# Fitting an antibody to the LIM domain of Hillarin

A site made mostly of loops poses an awkward chemical problem: a binder has to accommodate exposed backbone, charged side chains and small nonpolar patches all at once. The target here is such a surface, rich in cysteine and histidine, on the LIM zinc-binding domain of Hillarin from Drosophila melanogaster.

Target sequence: STCLRCSETVYQVDRVGPLKDFTFFHSGCFKCVHCGTKLTLKTYFNNQHKQDDKEVYCSSHVPKSGPG

Starting antibody Fv: VH: QVQLVQSGAEVKKPGSSVKVSCKASGYTLTSSLISWVRQAPGQGLEYLGIIIERTGVTNYNEKFKGRVTITADKSTSTAYMELSSLRSEDTAVYYCARLNVGRDDEDNKKEVWGQGTMVTVSS VL: DVVMTQSPLSLPVTLGQPASISCRSSQSLVGEDVDTVLYWFQQRPGQSPRRLIYKVSERASGVPDRFSGSGSGTDFTLKISRVEAEDVGVYYCMQSWYSPATFGQGTKLEIK

Co-folded model of the target and the binder:
Amino acid sequence: STCLRCSETVYQVDRVGPLKDFTFFHSGCFKCVHCGTKLTLKTYFNNQHKQDDKEVYCSSHVPKSGPG
Amino acid sequence: QVQLVQSGAEVKKPGSSVKVSCKASGYTLTSSLISWVRQAPGQGLEYLGIIIERTGVTNYNEKFKGRVTITADKSTSTAYMELSSLRSEDTAVYYCARLNVGRDDEDNKKEVWGQGTMVTVSS
Amino acid sequence: DVVMTQSPLSLPVTLGQPASISCRSSQSLVGEDVDTVLYWFQQRPGQSPRRLIYKVSERASGVPDRFSGSGSGTDFTLKISRVEAEDVGVYYCMQSWYSPATFGQGTKLEIK
């Protein structure tokens, strides 16, 4: 598996996922792409306004309206 | 090493538009957020907006609603900030900054700034 | 918008002495089990800004340990334990939790 954030291999012991579209992250990469705050499986959000956006966001920075 | 090079200074008339470029050289960071801020002469910093380079997702300061557009060209590793309907109070140095949000906290603590682009709006 | 208020706005300091800059937010920044996205920037004369402190207290790469940040809720502080000549410049706090991100007014540090 390849981490969406850093493009390096993700091994089972350090894996978050599968998420949207079989996306994986290292546990250390599982941070809001906007602000870098740490995320958990209970606190992350996907962009609901752009289907091909596989990134993860915190509640404050998840897109709420926009193109996509 | 990543460097950000911005386009050169501009002198513009009120009502016109300006488009400032911000090109990454060296390595392209995979999960880069490009921020745009400005600084009027003798004043503090003001946030304009961001783009997430990989996805094209933007977030803007609502103060500039309808006047600011931030885009990115993935093939050239260049981000752009366009400000329309220019006014004299838009005279400022415009900066881009790039932050990589990745696995190592050390990498998340390396933000790279462009040299700034002076935009002067005068009649 | 969240207003970030810095104090003092002008800070003359004798070389080798400590400096302290306060930053207060108009709304509480988010909590203990999620990183508080409060940052400090330094802008030396004639240069681009640089981010000094991430997430209240974490120094950016290459920032000397004489710089430290602290605080929570609405009150945050940047401290310099012993001011050096290279520390001259303007310091800004910034919050990034509420949209839009907002900066304090800046604190100009000078050697007296």

All structures and effects on binding below come from computed models of the complex, not from measurements. Numbering runs sequentially along each chain, with no antibody scheme. Binder residues are marked heavy or light, and unmarked residues are the target's. Each step builds on the best design so far and is compared with it.

## Around target H34, K31 and S60

Step 1 pairs heavy L33Q with heavy G102W. The leucine rests against H34, and the glycine backbone hydrogen-bonds to K31. Once both are in the sequence, predicted affinity is about unchanged, so neither is kept. The glutamine bonds to the backbone of V33 and H34, while the tryptophan covers R5 and V33 and bonds to R5 through its backbone. These gains may be offset by losses elsewhere, including the salt bridge from heavy R103 to E8.

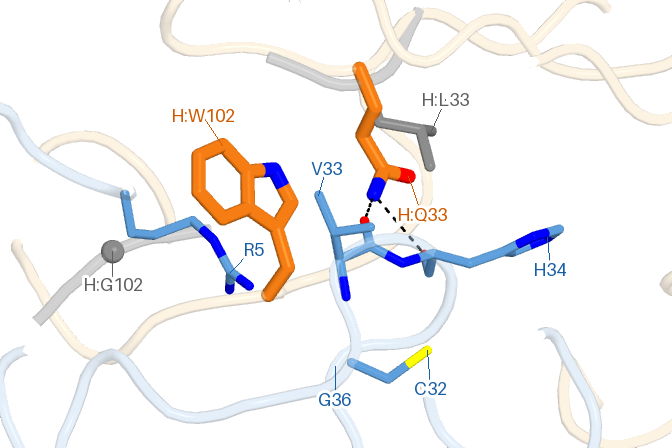
Heavy L33Q and G102W near target R5, V33 and H34, with the old binder laid onto the new pose (old side chains gray, new ones orange, target residues blue). Dashes in these pictures mark polar contacts in a single prediction; only those that persist from model to model count as bonds in the text.

Step 2 tries heavy D105K and light W97F. The aspartate forms a salt bridge with K31, and the tryptophan meets S60 with both its ring and a backbone hydrogen bond. Within the binder, these changes do little to modelled affinity and are set aside. The lysine pairs with E8 instead, which may compensate for the charge reversal, and the phenylalanine keeps the backbone bond.

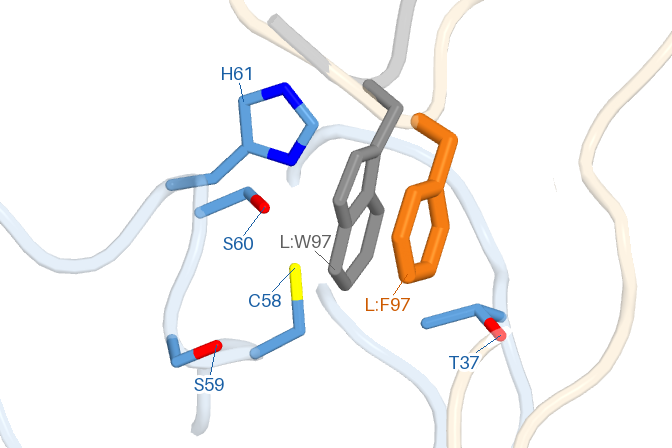
Light W97F beside target S59, S60 and H61.

Step 3 makes light V34L and light S96N. The valine touches T37, and the serine backbone bonds to H61. Carrying both, the binder is expected to attach with about equal firmness, so the starting design stays. The leucine only grazes T37 and its surroundings, and the asparagine preserves the H61 bond, so little seems to be gained or lost.

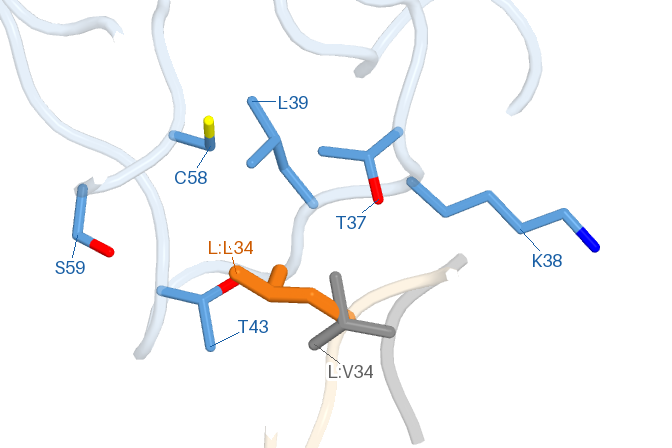
Light V34L among target T37, K38, T43 and C58.

Step 4 combines heavy N59L, light S96Q and light W97F. The asparagine has no steady contact, while the serine and tryptophan hold H61 and S60 respectively. Once these are in, computed affinity is lower, and they are dropped. The leucine reaches H34, the phenylalanine keeps only the S60 bond, and the glutamine leaves H61 for C35 and the H34 backbone. Since light W97F appears tolerated in step 2, suspicion falls on the lost H61 bond or the new leucine.

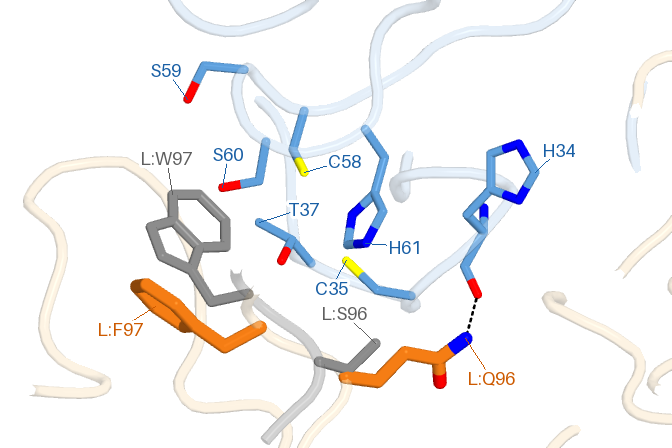
Light S96Q and W97F near target H34, C35, S60 and H61.

## The heavy CDR3 loop and its neighbors

Step 5 introduces heavy I50S, heavy R103S and light Y39M. The isoleucine sits against H34, and the tyrosine brushes C35. The arginine pairs with E8, hydrogen-bonds to H26 and lies along H26, G28 and C29. The changes decrease predicted affinity and are not kept. Heavy S50 hardly reaches H34, heavy S103 touches only R5, and the methionine has no steady partner. Losing the arginine's network is a likely cost, though the mutations are not separated.

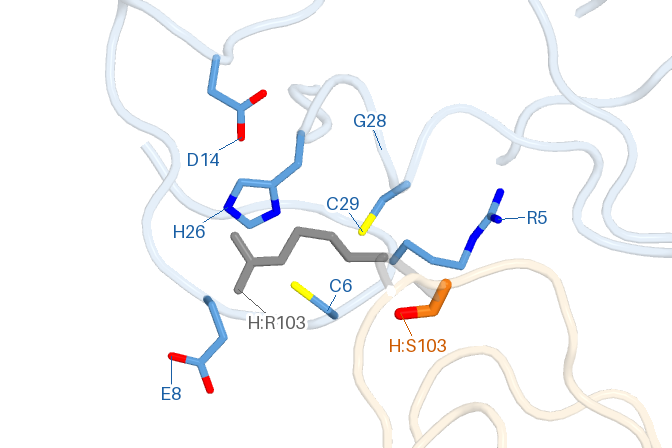
Heavy R103S with target R5, E8, H26, G28 and C29.

Step 6 makes heavy L29S and heavy V101I. The leucine has no steady contact, while the valine leans on K31 and bonds to R5 through its backbone. Carrying the pair, the binder is predicted to attach more firmly, and this becomes the best design so far. The isoleucine keeps both interactions and also reaches G36. Its extra carbon plausibly fills a little space, although an indirect effect of the serine cannot be excluded.

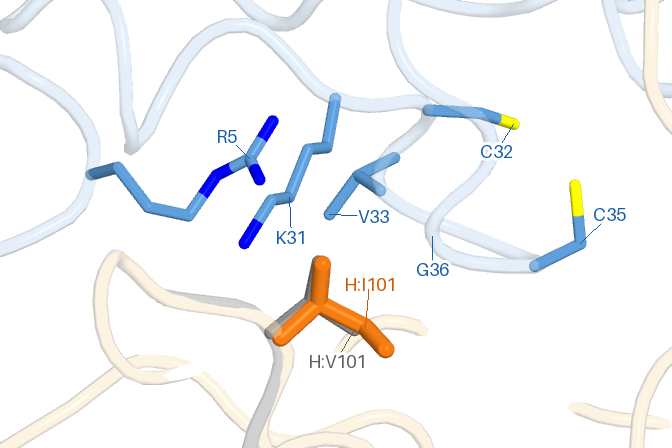
Heavy V101I near target R5, K31 and G36.

## The CDR1 loops and nearby positions

Step 7 installs histidines through heavy V57H, light V37H and light W97H. The heavy valine touches D53, the light valine C35 and H61, and the tryptophan S60. Once all three are in, modelled affinity is far lower, and they are discarded. Heavy H57 moves to P63, light H37 adds T37 and C58, and light H97 keeps only the backbone bond. Heavy R54 also loses its bonds to the L4 and R5 backbone, so the rings may gain local contact at the expense of the wider fit.

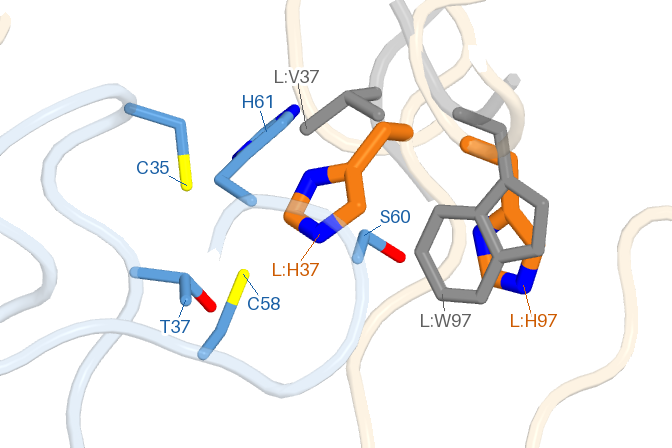
Light V37H and W97H near target C35, T37, S60 and H61.

Step 8 tries heavy L33T and light V30Y. The leucine lies against H34, and the valine has no steady partner. These changes probably decrease predicted affinity, and neither is kept. The threonine still meets H34, and the tyrosine makes no steady contact. Heavy I101 loses its hold on R5 and K31, which suggests an indirect cost.

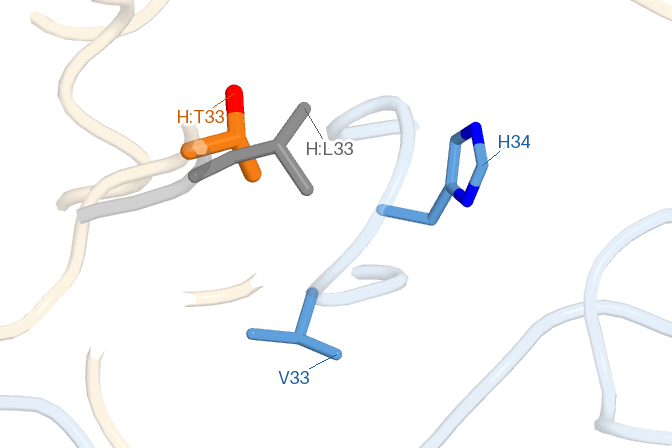
Heavy L33T beside target V33 and H34.

Step 9 pairs heavy L33Y with heavy I101M, replacing the leucine on H34 and the isoleucine that engages R5, K31 and G36. Carrying these, the binder is expected to attach far less firmly, so they are dropped. The complex cannot be placed reliably, leaving no contacts to interpret. Crowding by the longer side chains is only a guess.

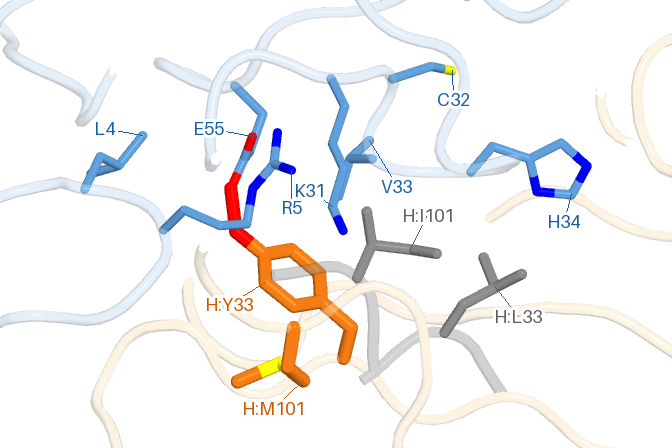
Heavy L33Y and I101M with target R5, K31, V33 and H34.

Step 10 makes heavy S31I and light D35W. The serine just skims R5, while the aspartate nestles against T37 and bonds to it through backbone and side chain. Once both are in, computed affinity is far lower, and the pair is rejected. The isoleucine contacts R5, but the tryptophan has no steady partner, and heavy I101 loses its R5 bond. Either lost anchor could contribute.

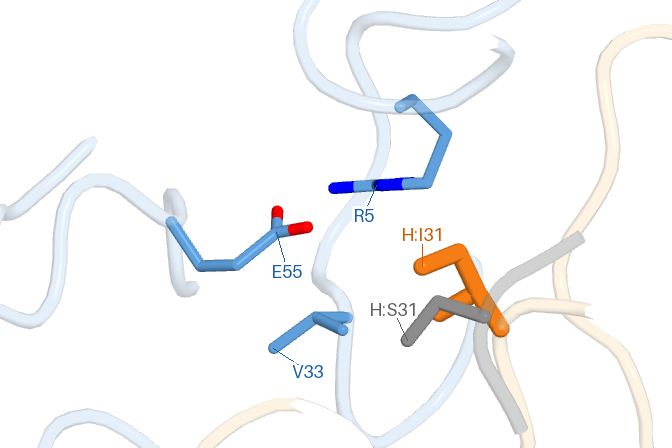
Heavy S31I near target R5, V33 and E55.

## The light chain at target T37, S60 and H61

Step 11 combines heavy N108L, light V37Q and light S96N. The asparagine grazes K31, the valine touches C35 and H61, and the serine bonds to S60 and H61. Together the changes slightly increase predicted affinity, and all are carried forward. The leucine skims G36, the glutamine stays on C35, and light N96 keeps a backbone bond to H61. These contacts do not explain a gain, which may instead come from heavy I101 settling against V33 and H34.

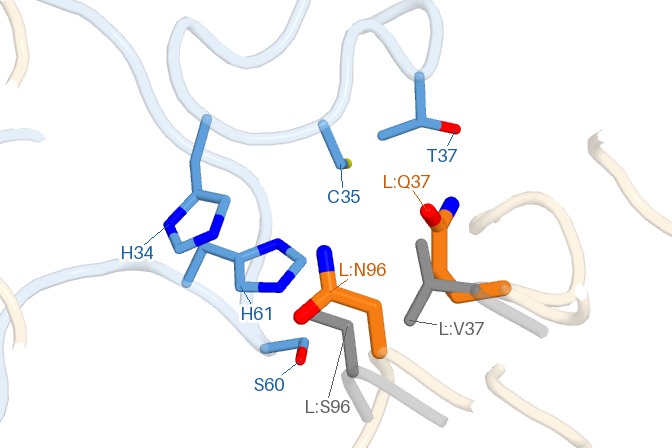
Light V37Q and S96N near target C35, T37, S60 and H61.

Step 12 tries light A60S and light W97T. The alanine has no steady contact, and the tryptophan meets target S60 with ring and backbone. Carrying both, the binder is modelled to attach slightly more firmly, making this the best design so far. The threonine keeps the backbone bond. Light E32 now bonds to S59, light V34 shifts from T37 to target S60, and light Q37 gains a T37 bond as light D35 loses one. Removing the bulky ring may let light CDR1 resettle.

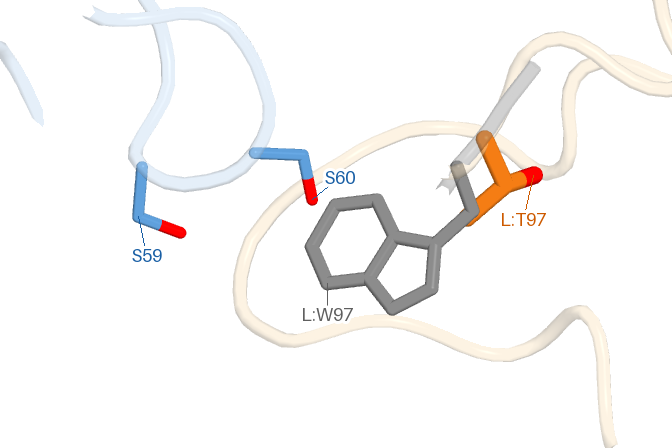
Light W97T beside target S59 and S60.

## Around target D14 and H26

Step 13 pairs heavy R103S with light D35L. The arginine now forms its salt bridge with D14 and still engages H26, G28 and C29, while the aspartate sits against T37 with a backbone bond. Once these are in, predicted affinity is far lower, and neither is kept. The leucine preserves the T37 contacts, whereas the serine offers only a hydrogen bond to K31. That points to the missing arginine as the likelier cause.

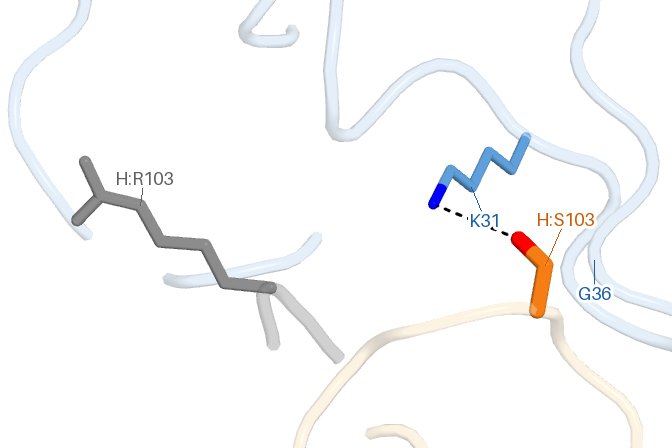
Heavy R103S near target K31 and G36, with the old binder laid onto the new pose.

Step 14 makes heavy L33T, heavy I52V and heavy R103Y. The leucine touches H34, the isoleucine V33 and Y57, and the arginine the patch around D14 and H26. The changes sharply decrease modelled affinity and are discarded. The pose shifts, leaving the threonine and valine on V33 and the tyrosine on R5. A neutral ring cannot replace the salt bridge, and the two smaller side chains may loosen the fit further.

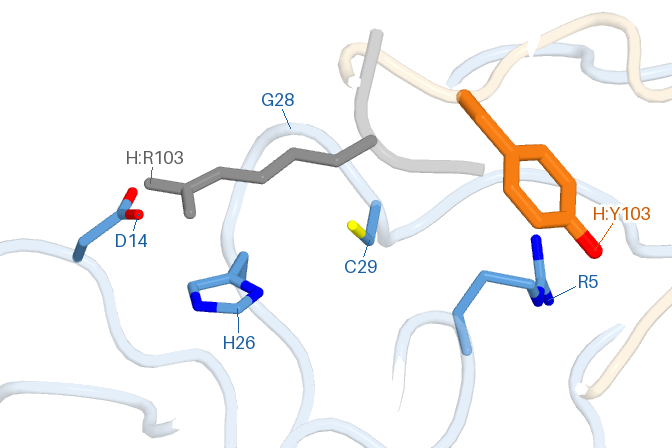
Heavy R103Y with target R5, D14, H26, G28 and C29.

## The whole interface

The overall best is the design from step 12, predicted to bind far better than the start. It carries heavy L29S, V101I and N108L together with light V37Q, A60S, S96N and W97T.

Final sequence: VH: QVQLVQSGAEVKKPGSSVKVSCKASGYTSTSSLISWVRQAPGQGLEYLGIIIERTGVTNYNEKFKGRVTITADKSTSTAYMELSSLRSEDTAVYYCARLNIGRDDEDLKKEVWGQGTMVTVSS VL: DVVMTQSPLSLPVTLGQPASISCRSSQSLVGEDVDTQLYWFQQRPGQSPRRLIYKVSERSSGVPDRFSGSGSGTDFTLKISRVEAEDVGVYYCMQNTYSPATFGQGTKLEIK

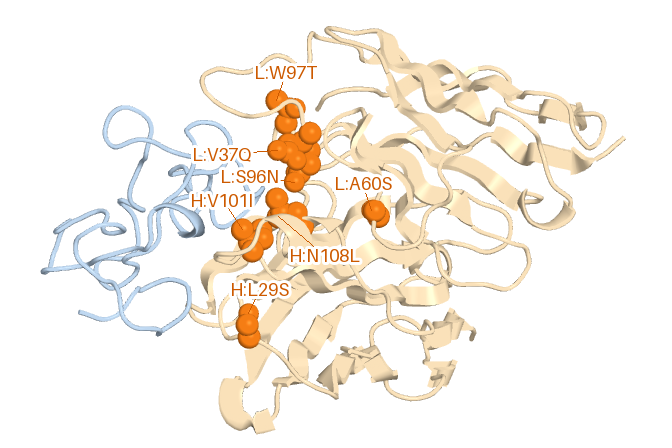
The final complex, with the target pale blue, the binder pale orange and side chains that differ from the start as orange spheres.

The predictions favor a heavy CDR3 with arginine at heavy 103, whose length and charge span D14, H26, G28 and C29, and isoleucine at heavy 101, lying across K31, V33 and H34 with its backbone bonded to R5. Medium aliphatic side chains at heavy 33, 50 and 52 suit the patch around V33 and H34.

On the light chain, they favor modest side chains that preserve backbone hydrogen bonds from light 35 to T37, light 96 to H61 and light 97 to target S60. Glutamine fits at light 37, and light 97 needs no aromatic ring.

They argue against replacing heavy R103 with serine or tyrosine, or putting rings at heavy 33, heavy 57, light 35 or light 37. Because every step changes several residues, these preferences are inferences from combinations.